Mutating a nanobody against a HigA antidote protein

The target is a HigA family addiction module antidote protein from a Rhodospirillaceae bacterium.

Target sequence: MPALKPGAHPGQVLDSEFMRPFGLSRAALADAIKVPPSRIGAIVRGERRITAETAMRLSRHLCTTEEFWLRLQAAHDLTKAKAAFGKQVNAQVKPRRTSTREGGPAPEQA

Starting nanobody: QVQLQESGGGLVQAGGSLRLSCAASGSTSSIRISGWYRQAPGKEREFVAGITSRGTPNYADSVKGRFTISRDNDTVYLQMNSLKPEDTAVYYCAALAVLSALRVEFKHYWGQGTQVTVSS

Co-folded model of the target and the binder:
């Protein structure tokens, strides 16, 4: 299986790693988590975000954490934002200056 | 790391039954979904049945009503009833593990396969 690209849409991960390998159709998943099939279709096509409510439903059925889906969504959102605004942000906002750029590790995120 | 070991394959006449087992070892608490695939000679590997860590099963249409997937701790079973010659294949155990919730790391693991042969 090809490796997923960093920041891939979480619907791509859902489809390629959870649904297709285990024979779970869009209709079957939608029924299992009690959402319209069109929601699953849109998520898999990358047209709809995985919201917290959808993450709760997915995690319960697929036995992941809710945070699993939300972290995938956040990584995707950041990848898109960097592509759209990265040059602008870098030009407009200066990093905290250090004489040698030997700053300590970034603050740890929980 | 997860290791999967299949057992229970063999030769059976049409209409008979077999029970496959898949014993998982290693970091087995990371497994979220387990399943069975099969591959007949010259054909692509196809999904047979899956089961979540909470015990929810899912089946390919071609085996519904004849096969039952179940689990007991780190062992996943496939009870195959009313076997047909077209069920002849190498059966593979598979698992999806979530390795890190923080970094969203996951991996698919496969066993080496066990031969099921159904004679007419």

Every structure and binding outcome here is a computational prediction, not a measurement.

Round 1. Does I to F at position 33, in the nanobody's CDR1 loop, raise affinity, lower it or leave it alone?

Result: Predicted affinity drops. I33 rests against target F22, and the larger ring also reaches F18 and L62. The added contacts don't explain the loss. The starting design remains the baseline.

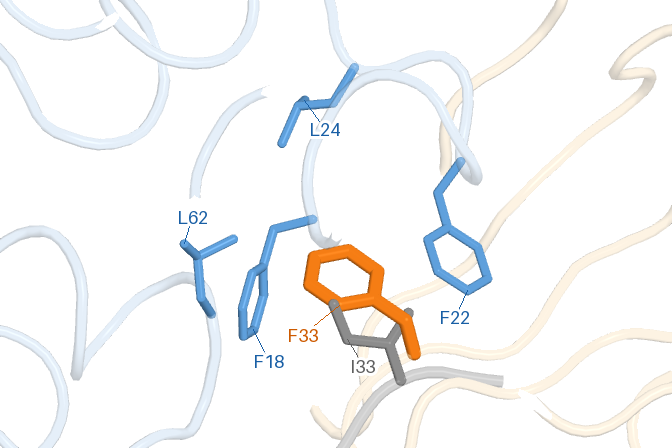
I to F at position 33 near target F18, F22 and L62, with the old side chain gray, the new one orange and target residues blue. Each close-up shows one of several predicted models, with close polar atoms joined by dashes; a bond that most other predictions lack is treated as absent in the text.

Round 2. Would L to P at position 96, F to Y at 106 and H to R at 108, all in CDR3, tighten or loosen the grip?

Result: Loosen it greatly, in the model. In the baseline, L96 meets target F18 and F22, F106 covers target L4, V13, E17 and F68, and H108 hydrogen-bonds to target E17. The variant cannot be placed reliably, and no single mutation can be blamed.

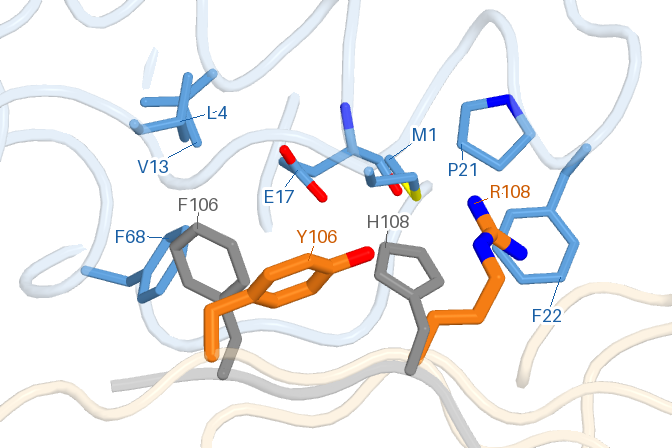
F to Y at 106 and H to R at 108, overlaid on the baseline pose near target V13, E17 and F68.

Round 3. How do L to E at position 102, F to P at 106 and H to L at 108 rate?

Result: Very harmful to predicted binding. The mutations replace a leucine lying against target R71, the ring at 106 and the histidine bonded to target E17. Proline may distort CDR3, but the new pose is too uncertain to tell.

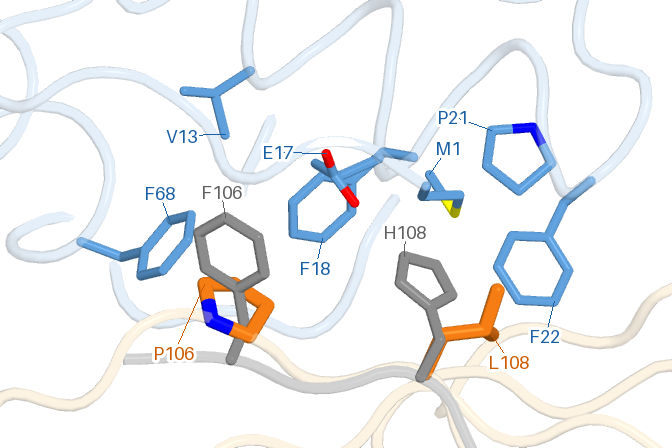
F to P at 106 and H to L at 108, overlaid on the baseline pose near target E17, P21 and F68.

Round 4. Does R to Y at position 32 retain, exceed or fall short of the baseline's binding?

Result: It is predicted to fall short. R32, in CDR1, leans on target C63, while the tyrosine variant has no dependable pose. A rigid ring may fit poorly here.

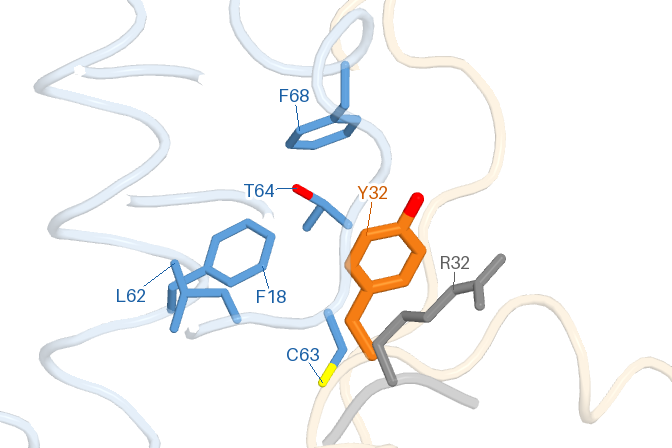
R to Y at position 32 beside target L62, C63 and T64.

Round 5. With L to I at position 102 and F to S at 106, how would the nanobody fare?

Result: Likely on par with the baseline, which stays. I102 only grazes target R71, and S106 trades broad packing for a hydrogen bond to target E17. That bond may offset the lost ring.

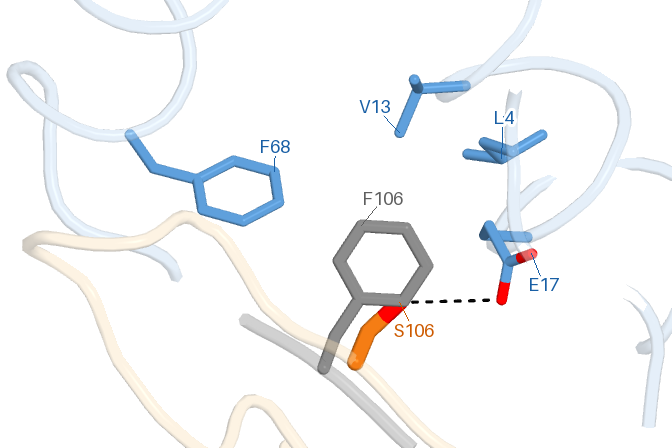
F to S at position 106 among target L4, V13, E17 and F68.

Round 6. What do V to A at position 104 and H to L at 108 do to affinity?

Result: They sharply reduce predicted affinity. Alanine shortens a side chain that sits against target F68 and L72, and leucine cannot make histidine's bond to target E17. Either could matter, and the model offers no trustworthy placement.

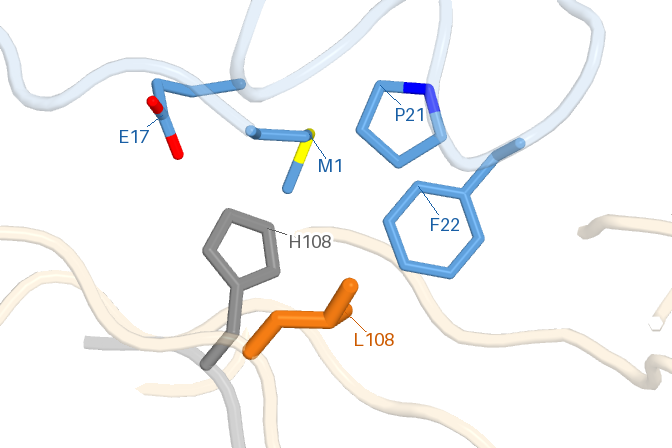
H to L at position 108 near target E17, P21 and F22.

Round 7. Would R to G at position 54, in CDR2, and A to S at 101, in CDR3, tighten or loosen the grip?

Result: Tighten it, the model predicts. R54 bonds to the backbone of target R60 but brings two positive charges together. G54 instead makes a backbone-to-backbone hydrogen bond with target H61, while S101 settles against target T65, which alanine only brushes.

Nearby, binder T52 gains a bond to target H61 and contact with L24 and L62, though binder N58 loses its bonds to the target backbone. Removing the repulsion may let CDR2 seat better, but neither mutation is tested alone. Both enter the baseline.

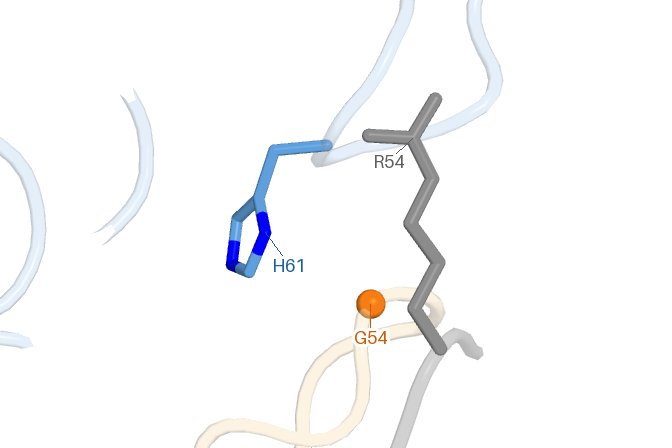
R to G at position 54 beside target H61, with the earlier binder overlaid on the variant's pose.

Round 8. How does H to L at position 108 rate on its own?

Result: Harmful to predicted binding. H108 hydrogen-bonds to both the side chain and backbone of target E17 and touches P21 and F22. Leucine keeps only the F22 contact, suggesting that hydrophobic bulk cannot replace those polar bonds.

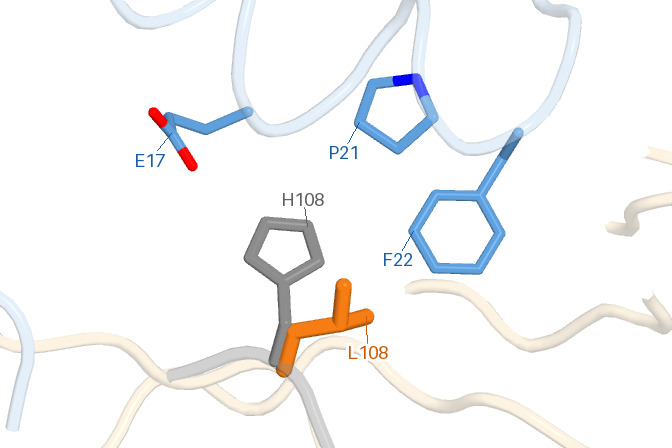
H to L at position 108 with target E17, P21 and F22.

Round 9. Does a variant with T to Y at position 56, N to Q at 58 and L to M at 96 match, exceed or trail the baseline?

Result: It trails in the prediction. Y56 gives up threonine's bond to target H61 for one to D31, also touching target A28 and A32. Positions 58 and 96 keep their partners, while binder H108 loses target F22. The H61 bond may be worth more than its replacements.

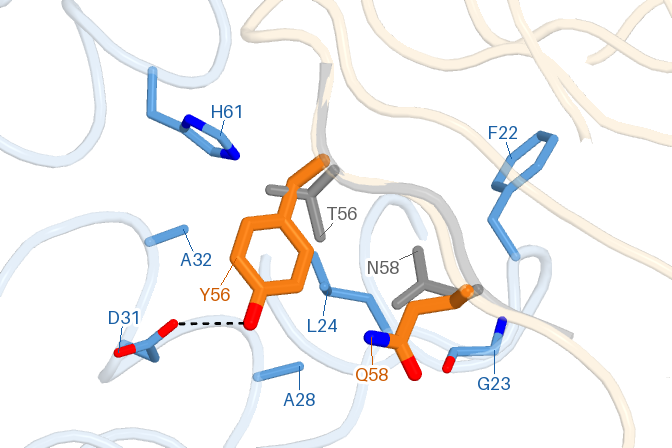
T to Y at 56 and N to Q at 58 near target G23, L24, D31 and H61.

Round 10. How would the nanobody fare with G to I at position 54 and G to Q at 55?

Result: Likely worse than the baseline. I54 touches target H61 without glycine's backbone bond, and position 55 goes from brushing H61 to no lasting contact. Binder T52 also loses target L24 and H61. This turn may need glycine's flexibility.

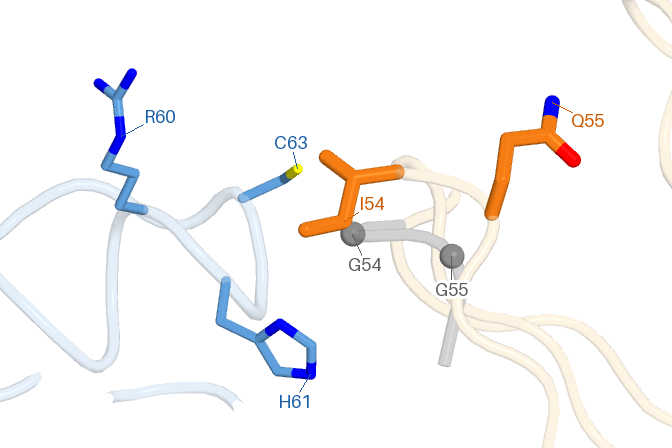
G to I at 54 and G to Q at 55 near target R60, H61 and C63.

Round 11. Is R to A at position 32 affinity-enhancing, affinity-reducing or neutral?

Result: Affinity-enhancing, as modelled. Arginine's packing and backbone bond with target C63 disappear, and alanine nestles against target F18 and L62. Binder I33 now reaches L62 too, and binder S53 bonds to the backbone of target H61 and L62. A small side chain seems to let its neighbours approach. A32 joins the baseline.

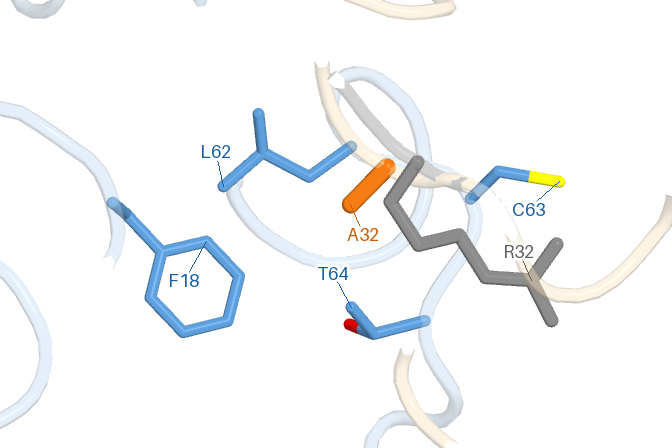
R to A at position 32 beside target F18, L62 and C63.

Round 12. Would A to V at position 32, S to E at 34 and H to K at 108 tighten or loosen the grip?

Result: They are expected to loosen it. V32 adds contact with target T64, and position 34 still only skims target F22. K108 loses the bonds to target E17 despite its complementary charge, so histidine's geometry may matter, though the other mutations could contribute.

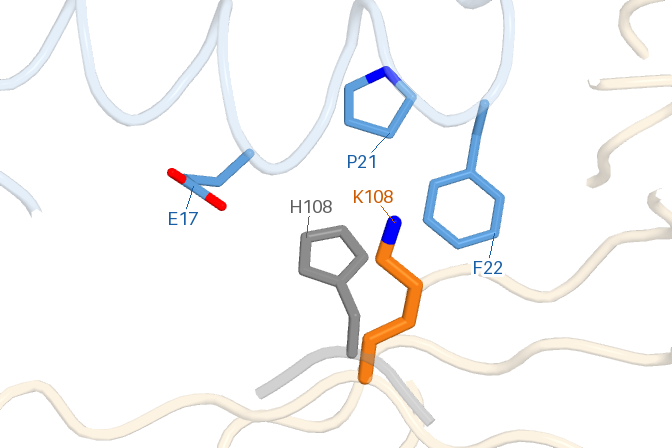
H to K at position 108 near target E17, P21 and F22.

Round 13. How do G to F at position 35, V to I at 98 and S to L at 101 rate?

Result: Severely harmful to computed binding. The pose shifts. F35 meets target P21 where glycine grazed F22, I98 keeps target F68 but loses F18, and L101 swaps a bond to target T65 for contact with R71 and L72. Binder A32 and I33 both leave target L62. Added bulk may displace CDR1.

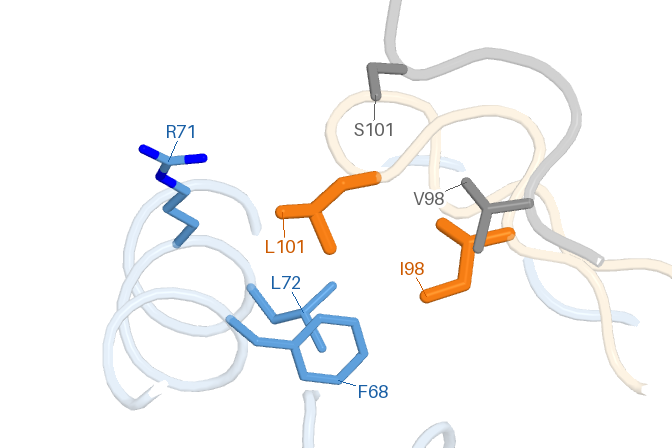
V to I at 98 and S to L at 101 near target F68, R71 and L72, with the earlier binder overlaid on the variant's pose.

Round 14. Does a variant with L to V at position 96, V to I at 98 and L to R at 102 retain, exceed or fall short of the baseline's binding?

Result: It is predicted to exceed it. V96 keeps target F18 and F22, I98 adds target T64 to F18 and F68, and binder F106 gains F18. R102 lies more fully against target R71 than leucine does, despite their like charges. Better packing around F18 may outweigh binder A32 losing target L62 and binder H108 losing target F22. All three mutations carry forward, with credit shared.

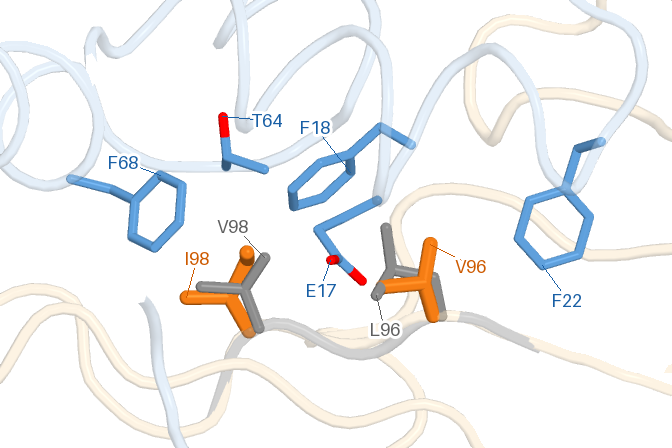
L to V at 96 and V to I at 98 among target F18, F22, T64 and F68.

Round 15. How would the nanobody fare with S to H at position 53?

Result: Probably about the same, so serine stays. Histidine gives up the backbone bonds to target H61 and L62, but both it and binder A32 gain packing against L62, perhaps an even trade.

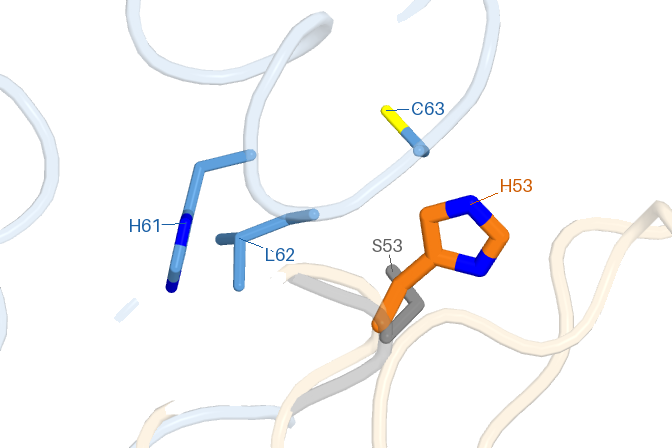
S to H at position 53 beside target H61, L62 and C63.

Round 16. What happens to affinity with S to T at position 53, S to Y at 101 and R to Q at 102?

Result: Modelled affinity falls. T53 loses the backbone bonds to target H61 and L62, Y101 loses the bond to target T65, and Q102 scarcely reaches target R71. No new contacts appear to compensate.

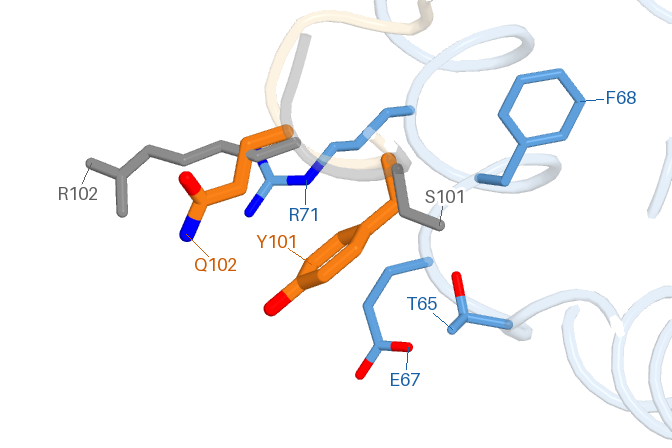
S to Y at 101 and R to Q at 102 near target T65, E67, F68 and R71.

Round 17. Would A to V at position 32 and T to Y at 52 tighten or loosen the grip?

Result: Loosen it greatly, by prediction. Y52 bonds to the backbone of target F18 in place of threonine's bond to H61, and V32 only grazes the F18 that alanine rests on. Binder S53 loses its bonds to the target backbone, and binder I33 loses target L62. The larger side chains may wedge this region open.

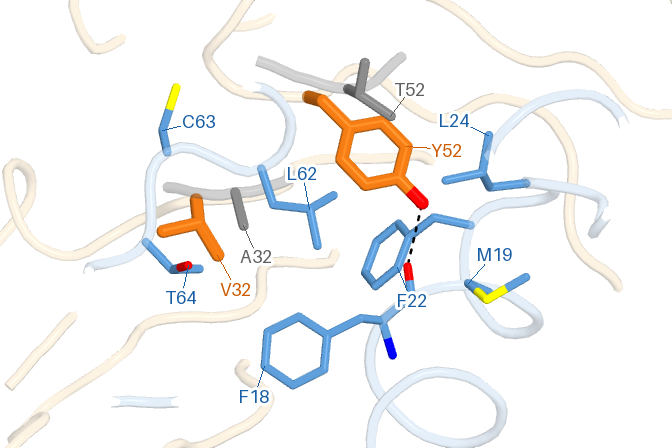
A to V at 32 and T to Y at 52 near target F18, L24 and L62.

Round 18. How do I to V at position 33 and A to L at 95 rate?

Result: Neutral for predicted binding, and the baseline stands. V33 keeps target F18 and F22 but loses L62, while position 95 hardly meets F22 either way. Changes elsewhere, including a new bond from binder S30 to the backbone of target C63, may balance out.

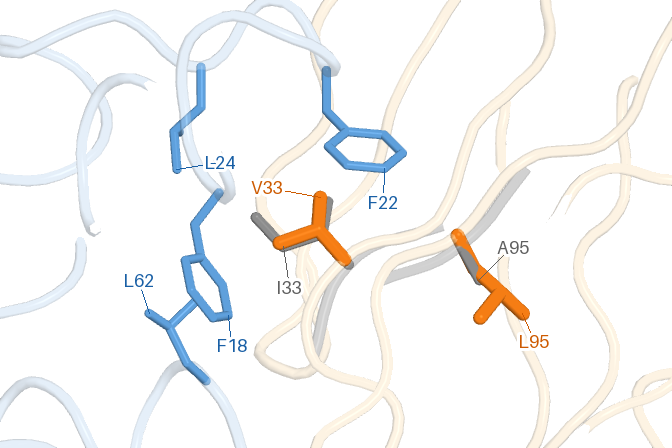
I to V at 33 and A to L at 95 near target F18, F22 and L62.

The best design overall comes from round 14 and ranks far above the start in the predictions. Its mutated residues are A32, G54, V96, I98, S101 and R102.

Final sequence: QVQLQESGGGLVQAGGSLRLSCAASGSTSSIAISGWYRQAPGKEREFVAGITSGGTPNYADSVKGRFTISRDNDTVYLQMNSLKPEDTAVYYCAAVAILSSRRVEFKHYWGQGTQVTVSS

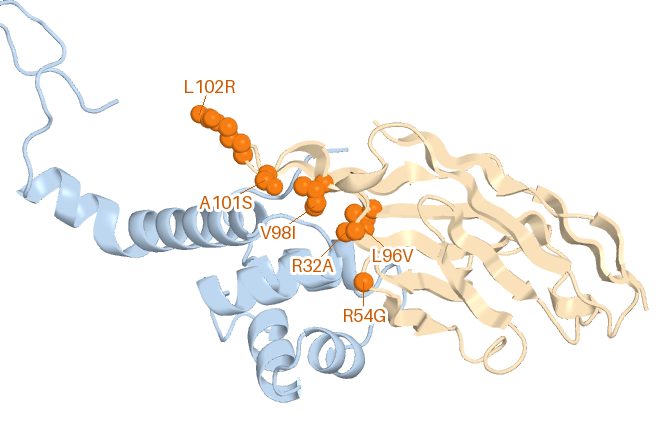
The final complex, with the target pale blue, the binder pale orange and side chains that differ from the start as orange spheres.

The predictions favor a binder that covers target F18, F22 and F68 with hydrophobic side chains, here I33, V96, I98, V104 and F106, while framework Y37 and F47 hold the target's P21 to G23 loop. There is some latitude: variants carrying valine at 33 or serine at 106 keep pace.

Around that patch, they favor well-placed hydrogen bonds: histidine at 108 for target E17, serine at 101 for target T65, and a compact CDR2 whose T52, G54 and T56 engage target H61. Position 32 does best as a small alanine.

They argue against replacing H108 and against aromatic rings at 32 or 33. With less certainty, since these mutations come in combinations, they also disfavor proline at 96 or 106 and bulky side chains at 35, 52, 54 to 56 and 101.